Mutating a minibinder against a GAF and ANTAR domain protein

A helical glycine was the most distinctive residue of this site, leaving a hollow among leucine, methionine and phenylalanine side chains. It belonged to the target, a GAF and ANTAR domain-containing protein from Pseudarthrobacter.

Target sequence: MQSKGLPDFLLGLTLMAASLLGGATPLDCSISVQRGNVLRVLASSNERVRRLEMLQHEVREGPCLVALGGQSHLFVPDLQEKGGLVWLADAVRREGFRSMLAAPIEAGIPVKAALSCYSASPSAFEPPIIEAVQELARSMSHTVQIALGKPRRDVGSEKWSAALKSRAVVDSAVALIISQDGCSRAEAIMVLQRGARTSGRPLLEEAGKVIYGKFPDNT

Starting 65-residue minibinder: MKVFRLAPNAYFIRYDSGRTALKIVPRGSPEDRRLAELARDNPPEALTGEDRRAIAYLAYKWILS

The predicted pose of the binder on its target:
């Protein structure tokens, strides 16, 4: 098996996040970062989303840019709605998307980052999904900061890898519970902790079981 | 065998048996180039809901591996 670098780990997280929060209508997600005048797509679950994010970067306009500059999420119920940006409406039609949610990722000054999620359906982001995406954006903060804040790496890749894997699993389970129950982050954590306590499993194993419960065993 | 390119170095593979795999490979590697060629005619829009659920599970396992 190949050793995972942080860019590939972020890609794995993005692929998992898109799938965990997708319902009847699939979601596709991307992580964009900005440092000064340089904008990059760090990871995307889909090339169509990557192209759409890169177009916003090139023209320096669009929901992704708003999220990069802001303190709060931006929900766009219909990217093709009249009165919006014509170039964006044309681009999202070509790529097959209708709605979008962008959430800031705290990446540490001077870096700005955002998690953008797209759906082929208008108004695809119900409040529980919005909260879950925000939780995932919060959970990605540490990983993004490590990926961008340290140009050279620590020699002990196992040290950061184990911590990031544990955090990713627990945070993904929390986000999934939020999306399913429409509860607060604190409530989702309590649900997970209670499950761990009653089952006698470590918190990490309980989180893994919650994530597995999303996917049927019969494939 | 059908290969679908999800991202520059990430591929979903559907075998004739019905089995599936997710491969995240080094960018620009020989395997990356081979898989990209195999994926040339299989647009990601052709992925099914079942394929997307498989991708989710495989990504989860890949993260933990």
């Amino acid at each position: 098996m190949q050793s995972k670098g942080l860019p590939d780990f972020l890609l794995g997280l993005t692929l998992m996040a898109a799938s965990l929060l997708g319902g009847a209508t699939p979601l596709d997600c991307s992580i964009s970062v900005q440092r000064g005048n340089v904008l990059r797509v760090l990871a995307s679950s889909n090339e169509r989303v990557r192209r759409l994010e890169m177009l916003q970067h090139e023209v320096r306009e669009g929901p992704c840019l708003v999220a990069l500059g802001g303190q709060s999420h931006l929900f766009v119920p219909d990217l093709q709605e009249k009165g919006g940006l014509v170039w964006l409406a044309d681009a999202v039609r070509r790529e097959g998307f209708r709605s979008m949610l962008a959430a800031p990722i705290e990446a540490g000054i001077p870096v700005k980052a955002a998690l953008s999620c797209y759906s082929a359906s208008p108004s695809a982001f119900e409040p529980p999904i919005i909260e879950a995406v925000q939780e995932l954006a919060r959970s990605m903060s540490h990983t993004v900061q490590i990926a961008l804040g340290k140009p050279r790496r620590d020699v002990g890749s196992e040290k950061w890898s184990a911590a990031l894997k544990s955090r990713a699993v627990v945070d993904s389970a929390v986000a999934l519970i939020i999306s399913q129950d429409g509860c607060s982050r604190a409530e989702a954590i309590m649900v997970l902790q209670r499950g761990a306590r009653t089952s006698g499993r470590p918190l990490l194993e309980e989180a893994g079981k919650v994530i597995y419960g999303k996917f049927p065993d019969n494939t | 065998m059908k290969v679908f390119r999800l991202a520059p170095n990430a591929y979903f593979i559907r075998y004739d048996s019905g089995r599936t795999a997710l491969k995240i490979v080094p960018r620009g590697s020989p395997e990356d180039r081979r898989l990209a060629e195999l994926a040339r005619d299989n647009p990601p829009e052709a992925l099914t809901g079942e394929d997307r659920r498989a991708i989710a599970y495989l990504a989860y396992k890949w993260i933990l591996s």

The binder met the target mainly through its second helix and its strands. All structures and binding changes here were computed, and none was confirmed by measurement. Each variant was compared with the working design, the best one up to that point.

Variant 1. The sequence containing L6F, P26Y and R52H was predicted to bind far more loosely. Binder Leu6 had rested on target Leu15, and binder Arg52 had formed a salt bridge with target Asp28. A shorter, mostly neutral histidine would probably lose that bridge, but no reliable pose emerged to show it.

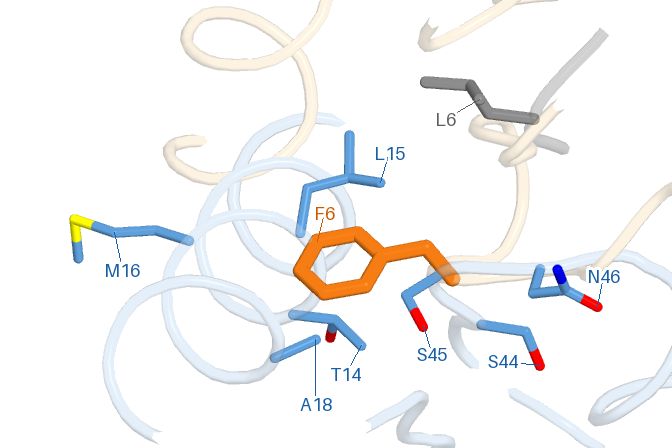
L6F overlaid on the earlier pose, with the old side chain gray, the new one orange, and target residues including Leu15 and Ser45 blue. The close-ups each come from a single predicted structure, whose polar contacts are dashed; the discussion ignores those that don't recur across predictions.

Variant 2. Think of L6Y with P26I as a large predicted downgrade. The binder could not be placed confidently. Its Pro26 had only grazed target Gln2, so the likelier cause was a bulky tyrosine where leucine had fitted against target Leu15.

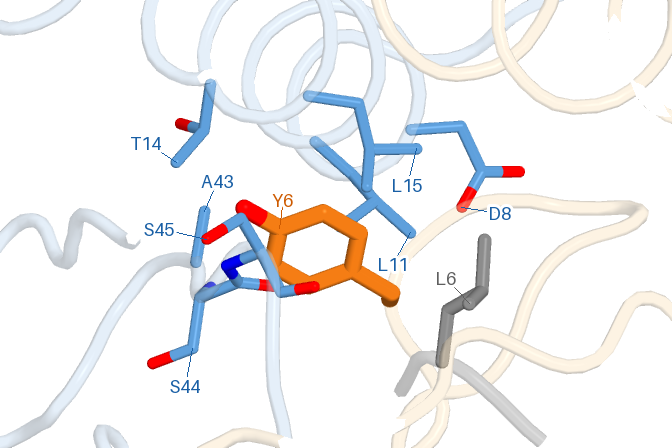
L6Y overlaid on the earlier pose, near target Leu11, Thr14 and Leu15.

Variant 3. The complex bearing P26A, A56E and I63V was modelled as far looser, with no dependable pose. Binder Ile63, on the second helix, had covered target Phe9, Gly12, Leu13 and Met16. Valine may have underfilled that patch, while glutamate may have brought an unwelcome charge beside target Ser19 and Phe215.

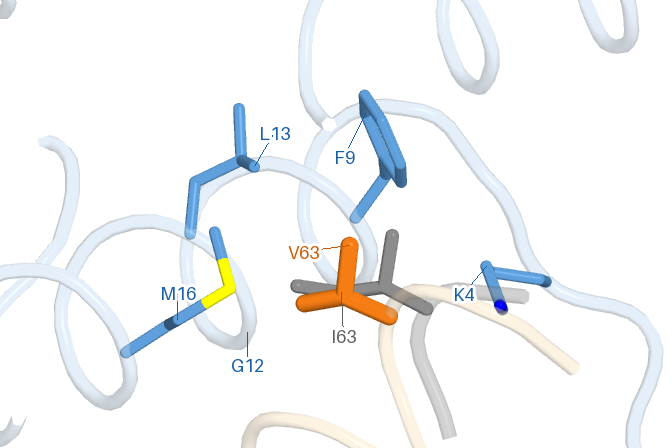
I63V beside target Phe9, Gly12, Leu13 and Met16.

Variant 4. With L6M, A10S and E31R installed, the design was expected to be an inferior binder. Its placement was uncertain. Binder Glu31 had made no steady contact and Ala10 had only brushed target Leu11, which cast suspicion on the more flexible methionine at position 6.

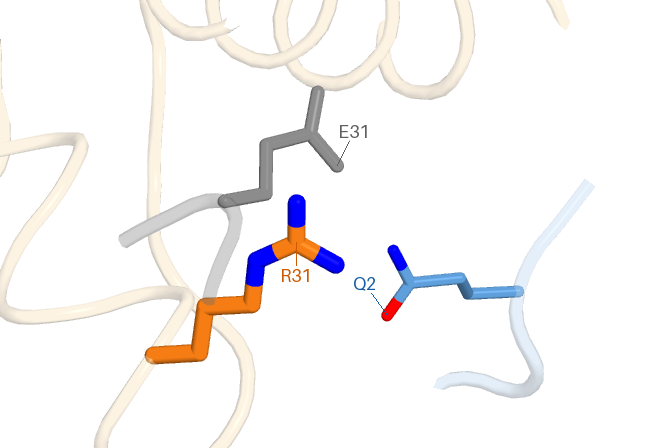
E31R overlaid on the earlier pose, with target Gln2.

Variant 5. The sequence containing A56V and I63E was computed to bind far more loosely. No trustworthy pose remained. Glutamate in place of binder Ile63 would face a largely nonpolar target patch, where burying a charge was probably costly.

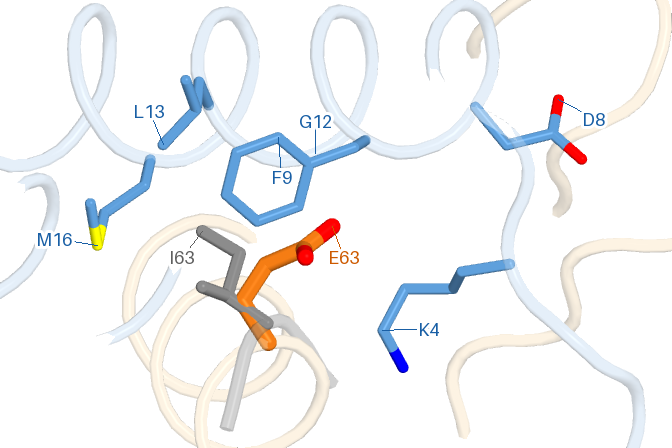
I63E overlaid on the earlier pose, near target Phe9, Leu13 and Met16.

Variant 6. P8D, N9G and I63M amounted to a large predicted downgrade. In the binder's loop, Pro8 had leaned on target Arg50 and Asn9 had hydrogen-bonded to target Asp8. Glycine cannot supply that side-chain bond, and methionine may have fitted the Ile63 site poorly, though the new pose was too uncertain to tell.

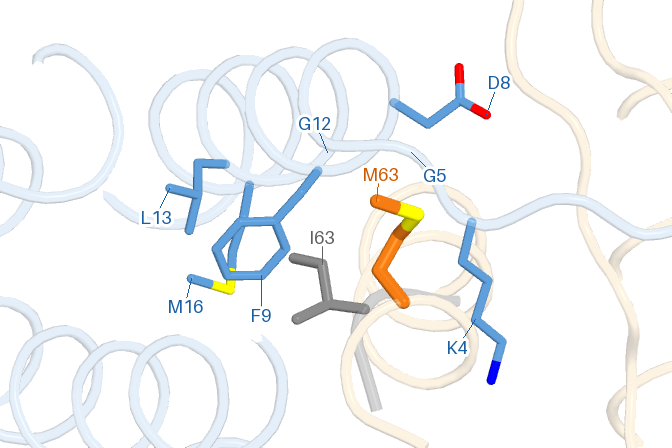
I63M beside target Phe9, Gly12 and Met16.

Variant 7. The complex bearing L6M, L22V and R53L was predicted to be far looser, and its geometry was unresolved. Binder strand residues Leu6 and Leu22 had both touched target Leu15, so reshaping one and shortening the other plausibly weakened their shared grip.

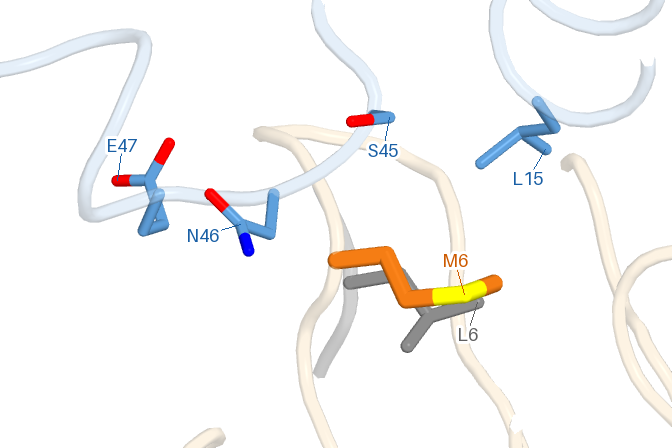
L6M with target Leu15, Ser45, Asn46 and Glu47.

Variant 8. With P8L and Y57Q installed, the design was expected to be a roughly equivalent binder. Binder Leu8 still met target Arg50 and added a backbone hydrogen bond to Glu47, while binder position 57 traded target Tyr212 for Phe215. The starting sequence remained the working design.

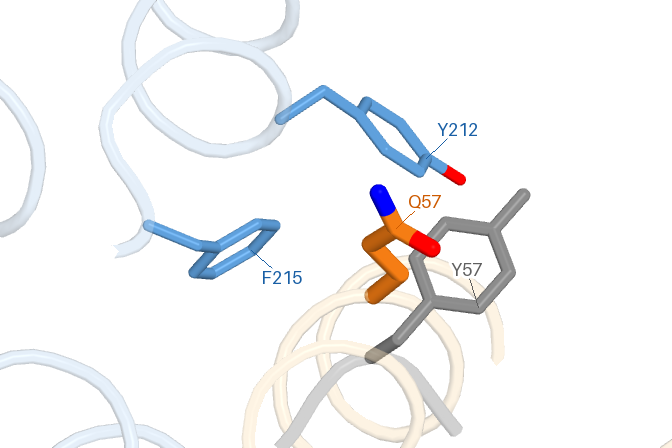
Y57Q with target Tyr212 and Phe215.

Variant 9. The sequence containing P8N and A59V was predicted to bind more tightly. On the binder's second helix, Val59 kept alanine's contacts with target Leu15 and Met16 and also reached Gly12, plausibly filling the hollow there. Binder Asn8 exchanged packing on target Arg50 for a backbone hydrogen bond to Glu47. Elsewhere, binder Ala7 left target Leu11 and binder Tyr60 left target Tyr212. Either mutation could have supplied the gain, and both were carried forward.

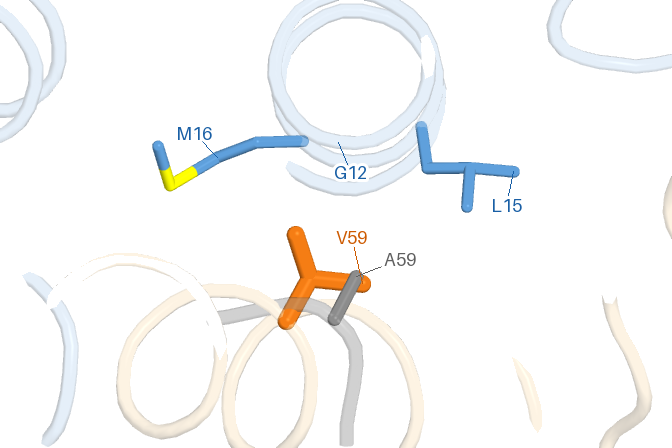
A59V with target Gly12, Leu15 and Met16.

Variant 10. Think of P26L, R52I and I63D as a large computed downgrade. Binder Arg52 had lain against target Pro26, and binder Ile63 against target Phe9 and Met16. No reliable pose replaced these contacts, and a carboxylate at position 63 again seemed a poor match for nonpolar neighbours.

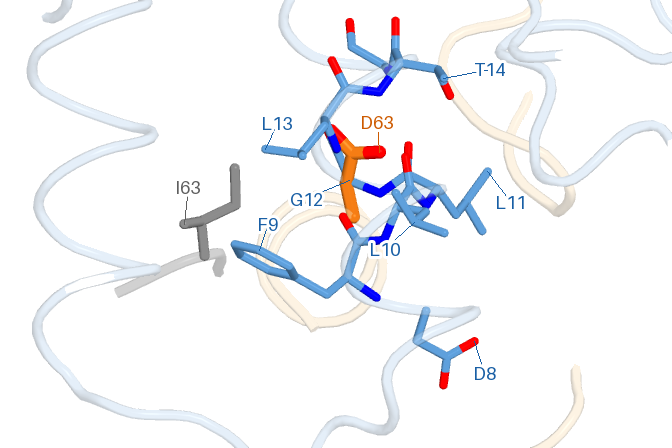
I63D overlaid on the earlier pose, near target Phe9, Gly12 and Leu13.

Variant 11. The complex bearing F12L, A56R and Y57I was modelled as tighter. Binder Ala56 had touched target Ser19 and Phe215, whereas arginine stretched across Ser19, Leu20 and Ile211 and hydrogen-bonded to the Ile211 backbone. Its nonpolar stem and polar tip may have suited that edge. Binder Ile57 kept target Tyr212 but lost Phe215, and binder Leu12 made no steady contact. Elsewhere, binder Arg27 gained a salt bridge with target Asp8, and binder Leu6 a backbone hydrogen bond with target Asn46. All three mutations were kept, their separate effects unknown.

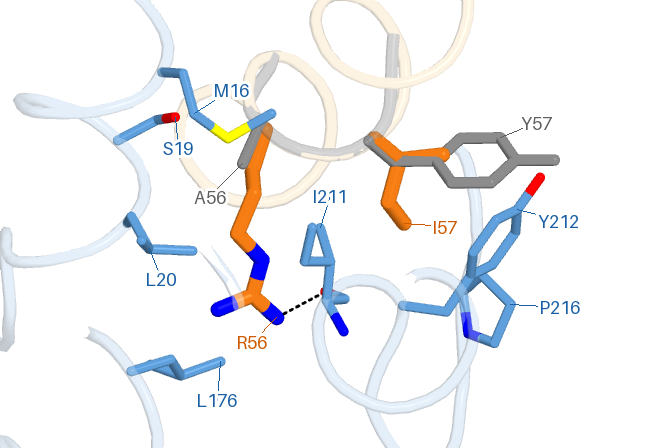
A56R and Y57I with target Ser19, Leu20, Ile211 and Tyr212.

Variant 12. With L6V and I55L installed, the design was expected to be a far inferior binder. Binder Val6 preserved leucine's contacts with target Leu15 and Asn46, position 55 lost only a faint touch on target Ser19, and binder Ile63 gained target Gly12. The contacts did not explain so large a drop.

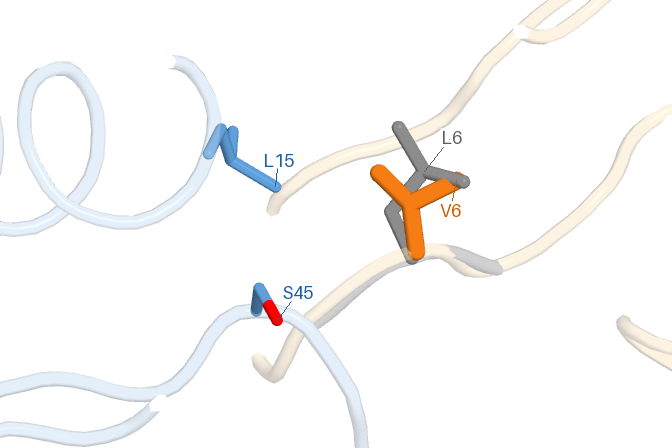
L6V with target Leu15 and Ser45.

Variant 13. The sequence containing R19L, R53F and W62Y was predicted to bind far more loosely, without a credible pose. Both binder arginines had made little or no contact, whereas Trp62 had spanned target Lys4, Asp8, Phe9 and Gly12. Tyrosine's smaller ring perhaps could not cover that surface.

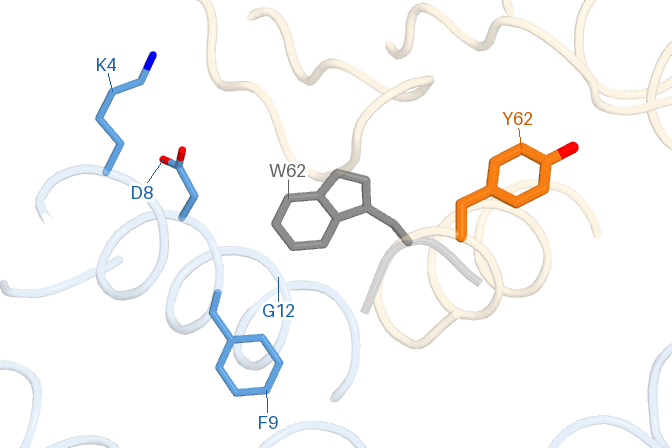
W62Y with target Lys4, Asp8, Phe9 and Gly12.

Variant 14. A36R with G49F amounted to a predicted upgrade. Binder Arg36 made no steady contact and Phe49 only grazed target Gly23, so direct contacts explained little. A shift in seating may have helped: binder Arg5, Ala7 and Ala10 picked up target Glu47, Ser45 and Leu11 respectively, although the backbone bond to target Asn46 disappeared. Both mutations joined the working design.

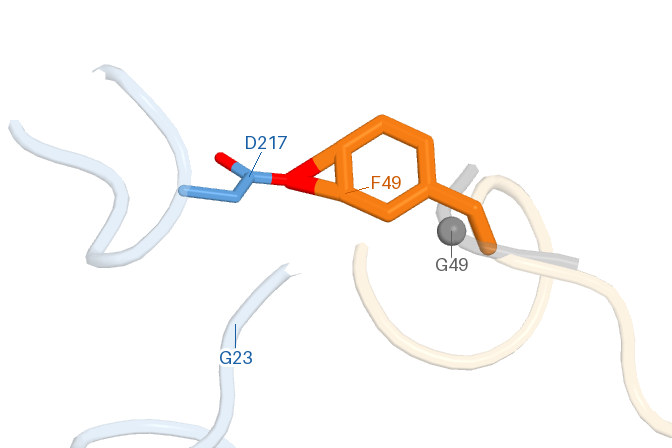
G49F with target Gly23 and Asp217.

Variant 15. The complex bearing L6M, V25I and R53E was computed to be far looser. Binder Met6 merely brushed target Leu15, where leucine had packed, and binder Arg56 lost target Ser19. The other two positions lost faint touches on target Asp8 and Phe215. Weaker strand packing was one plausible cause.

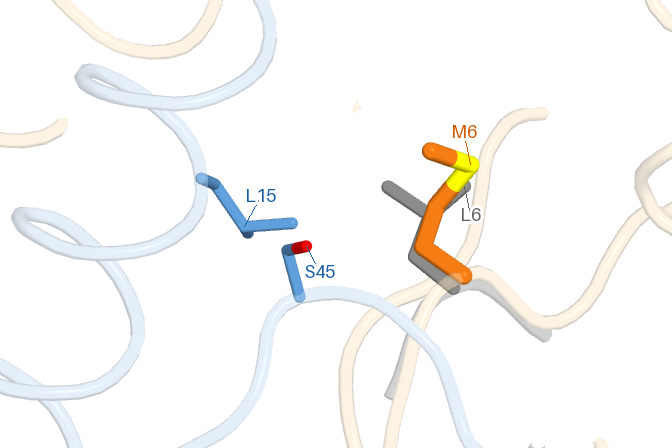
L6M with target Leu15 and Ser45.

Variant 16. With F49A, R56A and I57Y installed, the design was expected to be a superior binder. Binder Ala49 made no steady contact, and Tyr57 stayed on target Tyr212. Binder Ala56 gave up target Ile211 and Phe215 but kept Leu20. Binder residues 52, 53 and 56 gained backbone hydrogen bonds to target Ser19, and binder Ile55 reached target Leu15. The helix may have settled closer to Ser19 in this background, even as binder Val59 lost target Leu15 and binder Trp62 lost target Gly12 and its bond to Lys4. All three mutations were kept.

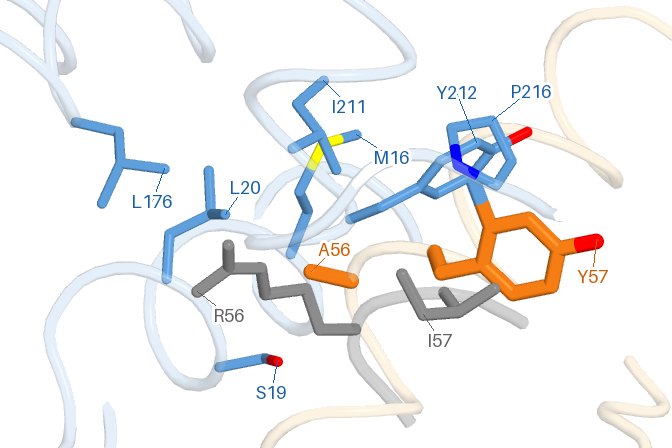
R56A and I57Y with target Ser19, Leu20, Ile211 and Tyr212.

Variant 16 was the best design overall, predicted to bind far better than the start. Its net mutations were P8N, F12L, A36R, G49A and A59V, since positions 56 and 57 had reverted.

Final sequence: MKVFRLANNAYLIRYDSGRTALKIVPRGSPEDRRLRELARDNPPEALTAEDRRAIAYLVYKWILS

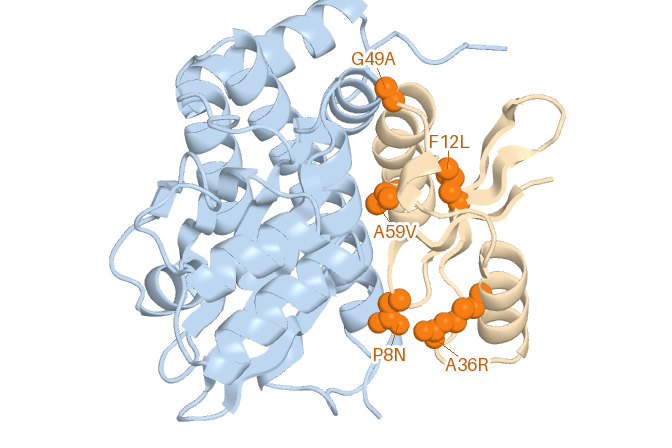
The final complex, with the target pale blue, the binder pale orange, and side chains that differ from the start as orange spheres.

For this target, the predictions favored a nonpolar helix face over the patch around target Phe9, Gly12 and Met16, with a small branched side chain at binder position 59, a broad tryptophan at 62 and isoleucine at 63. Binder Tyr57, Tyr60 and Leu64 extended that face toward target Tyr212, Ile211 and Leu204, while binder Leu6 and Ile55 held target Leu15. Around this core, the favored design offered helix backbone to target Ser19 and matched charges at the rim: binder Arg5, Arg27 and Glu45 with target Glu47, Asp8 and Arg48.

Binder positions 8 and 57 tolerated several side chains, and position 56 accepted alanine or arginine. The changes to avoid were replacements of binder Leu6 or Ile63, including acids at 63, and more tentatively of Trp62 or Arg52. Every variant that altered one of these was predicted to bind worse, though always in company with other mutations.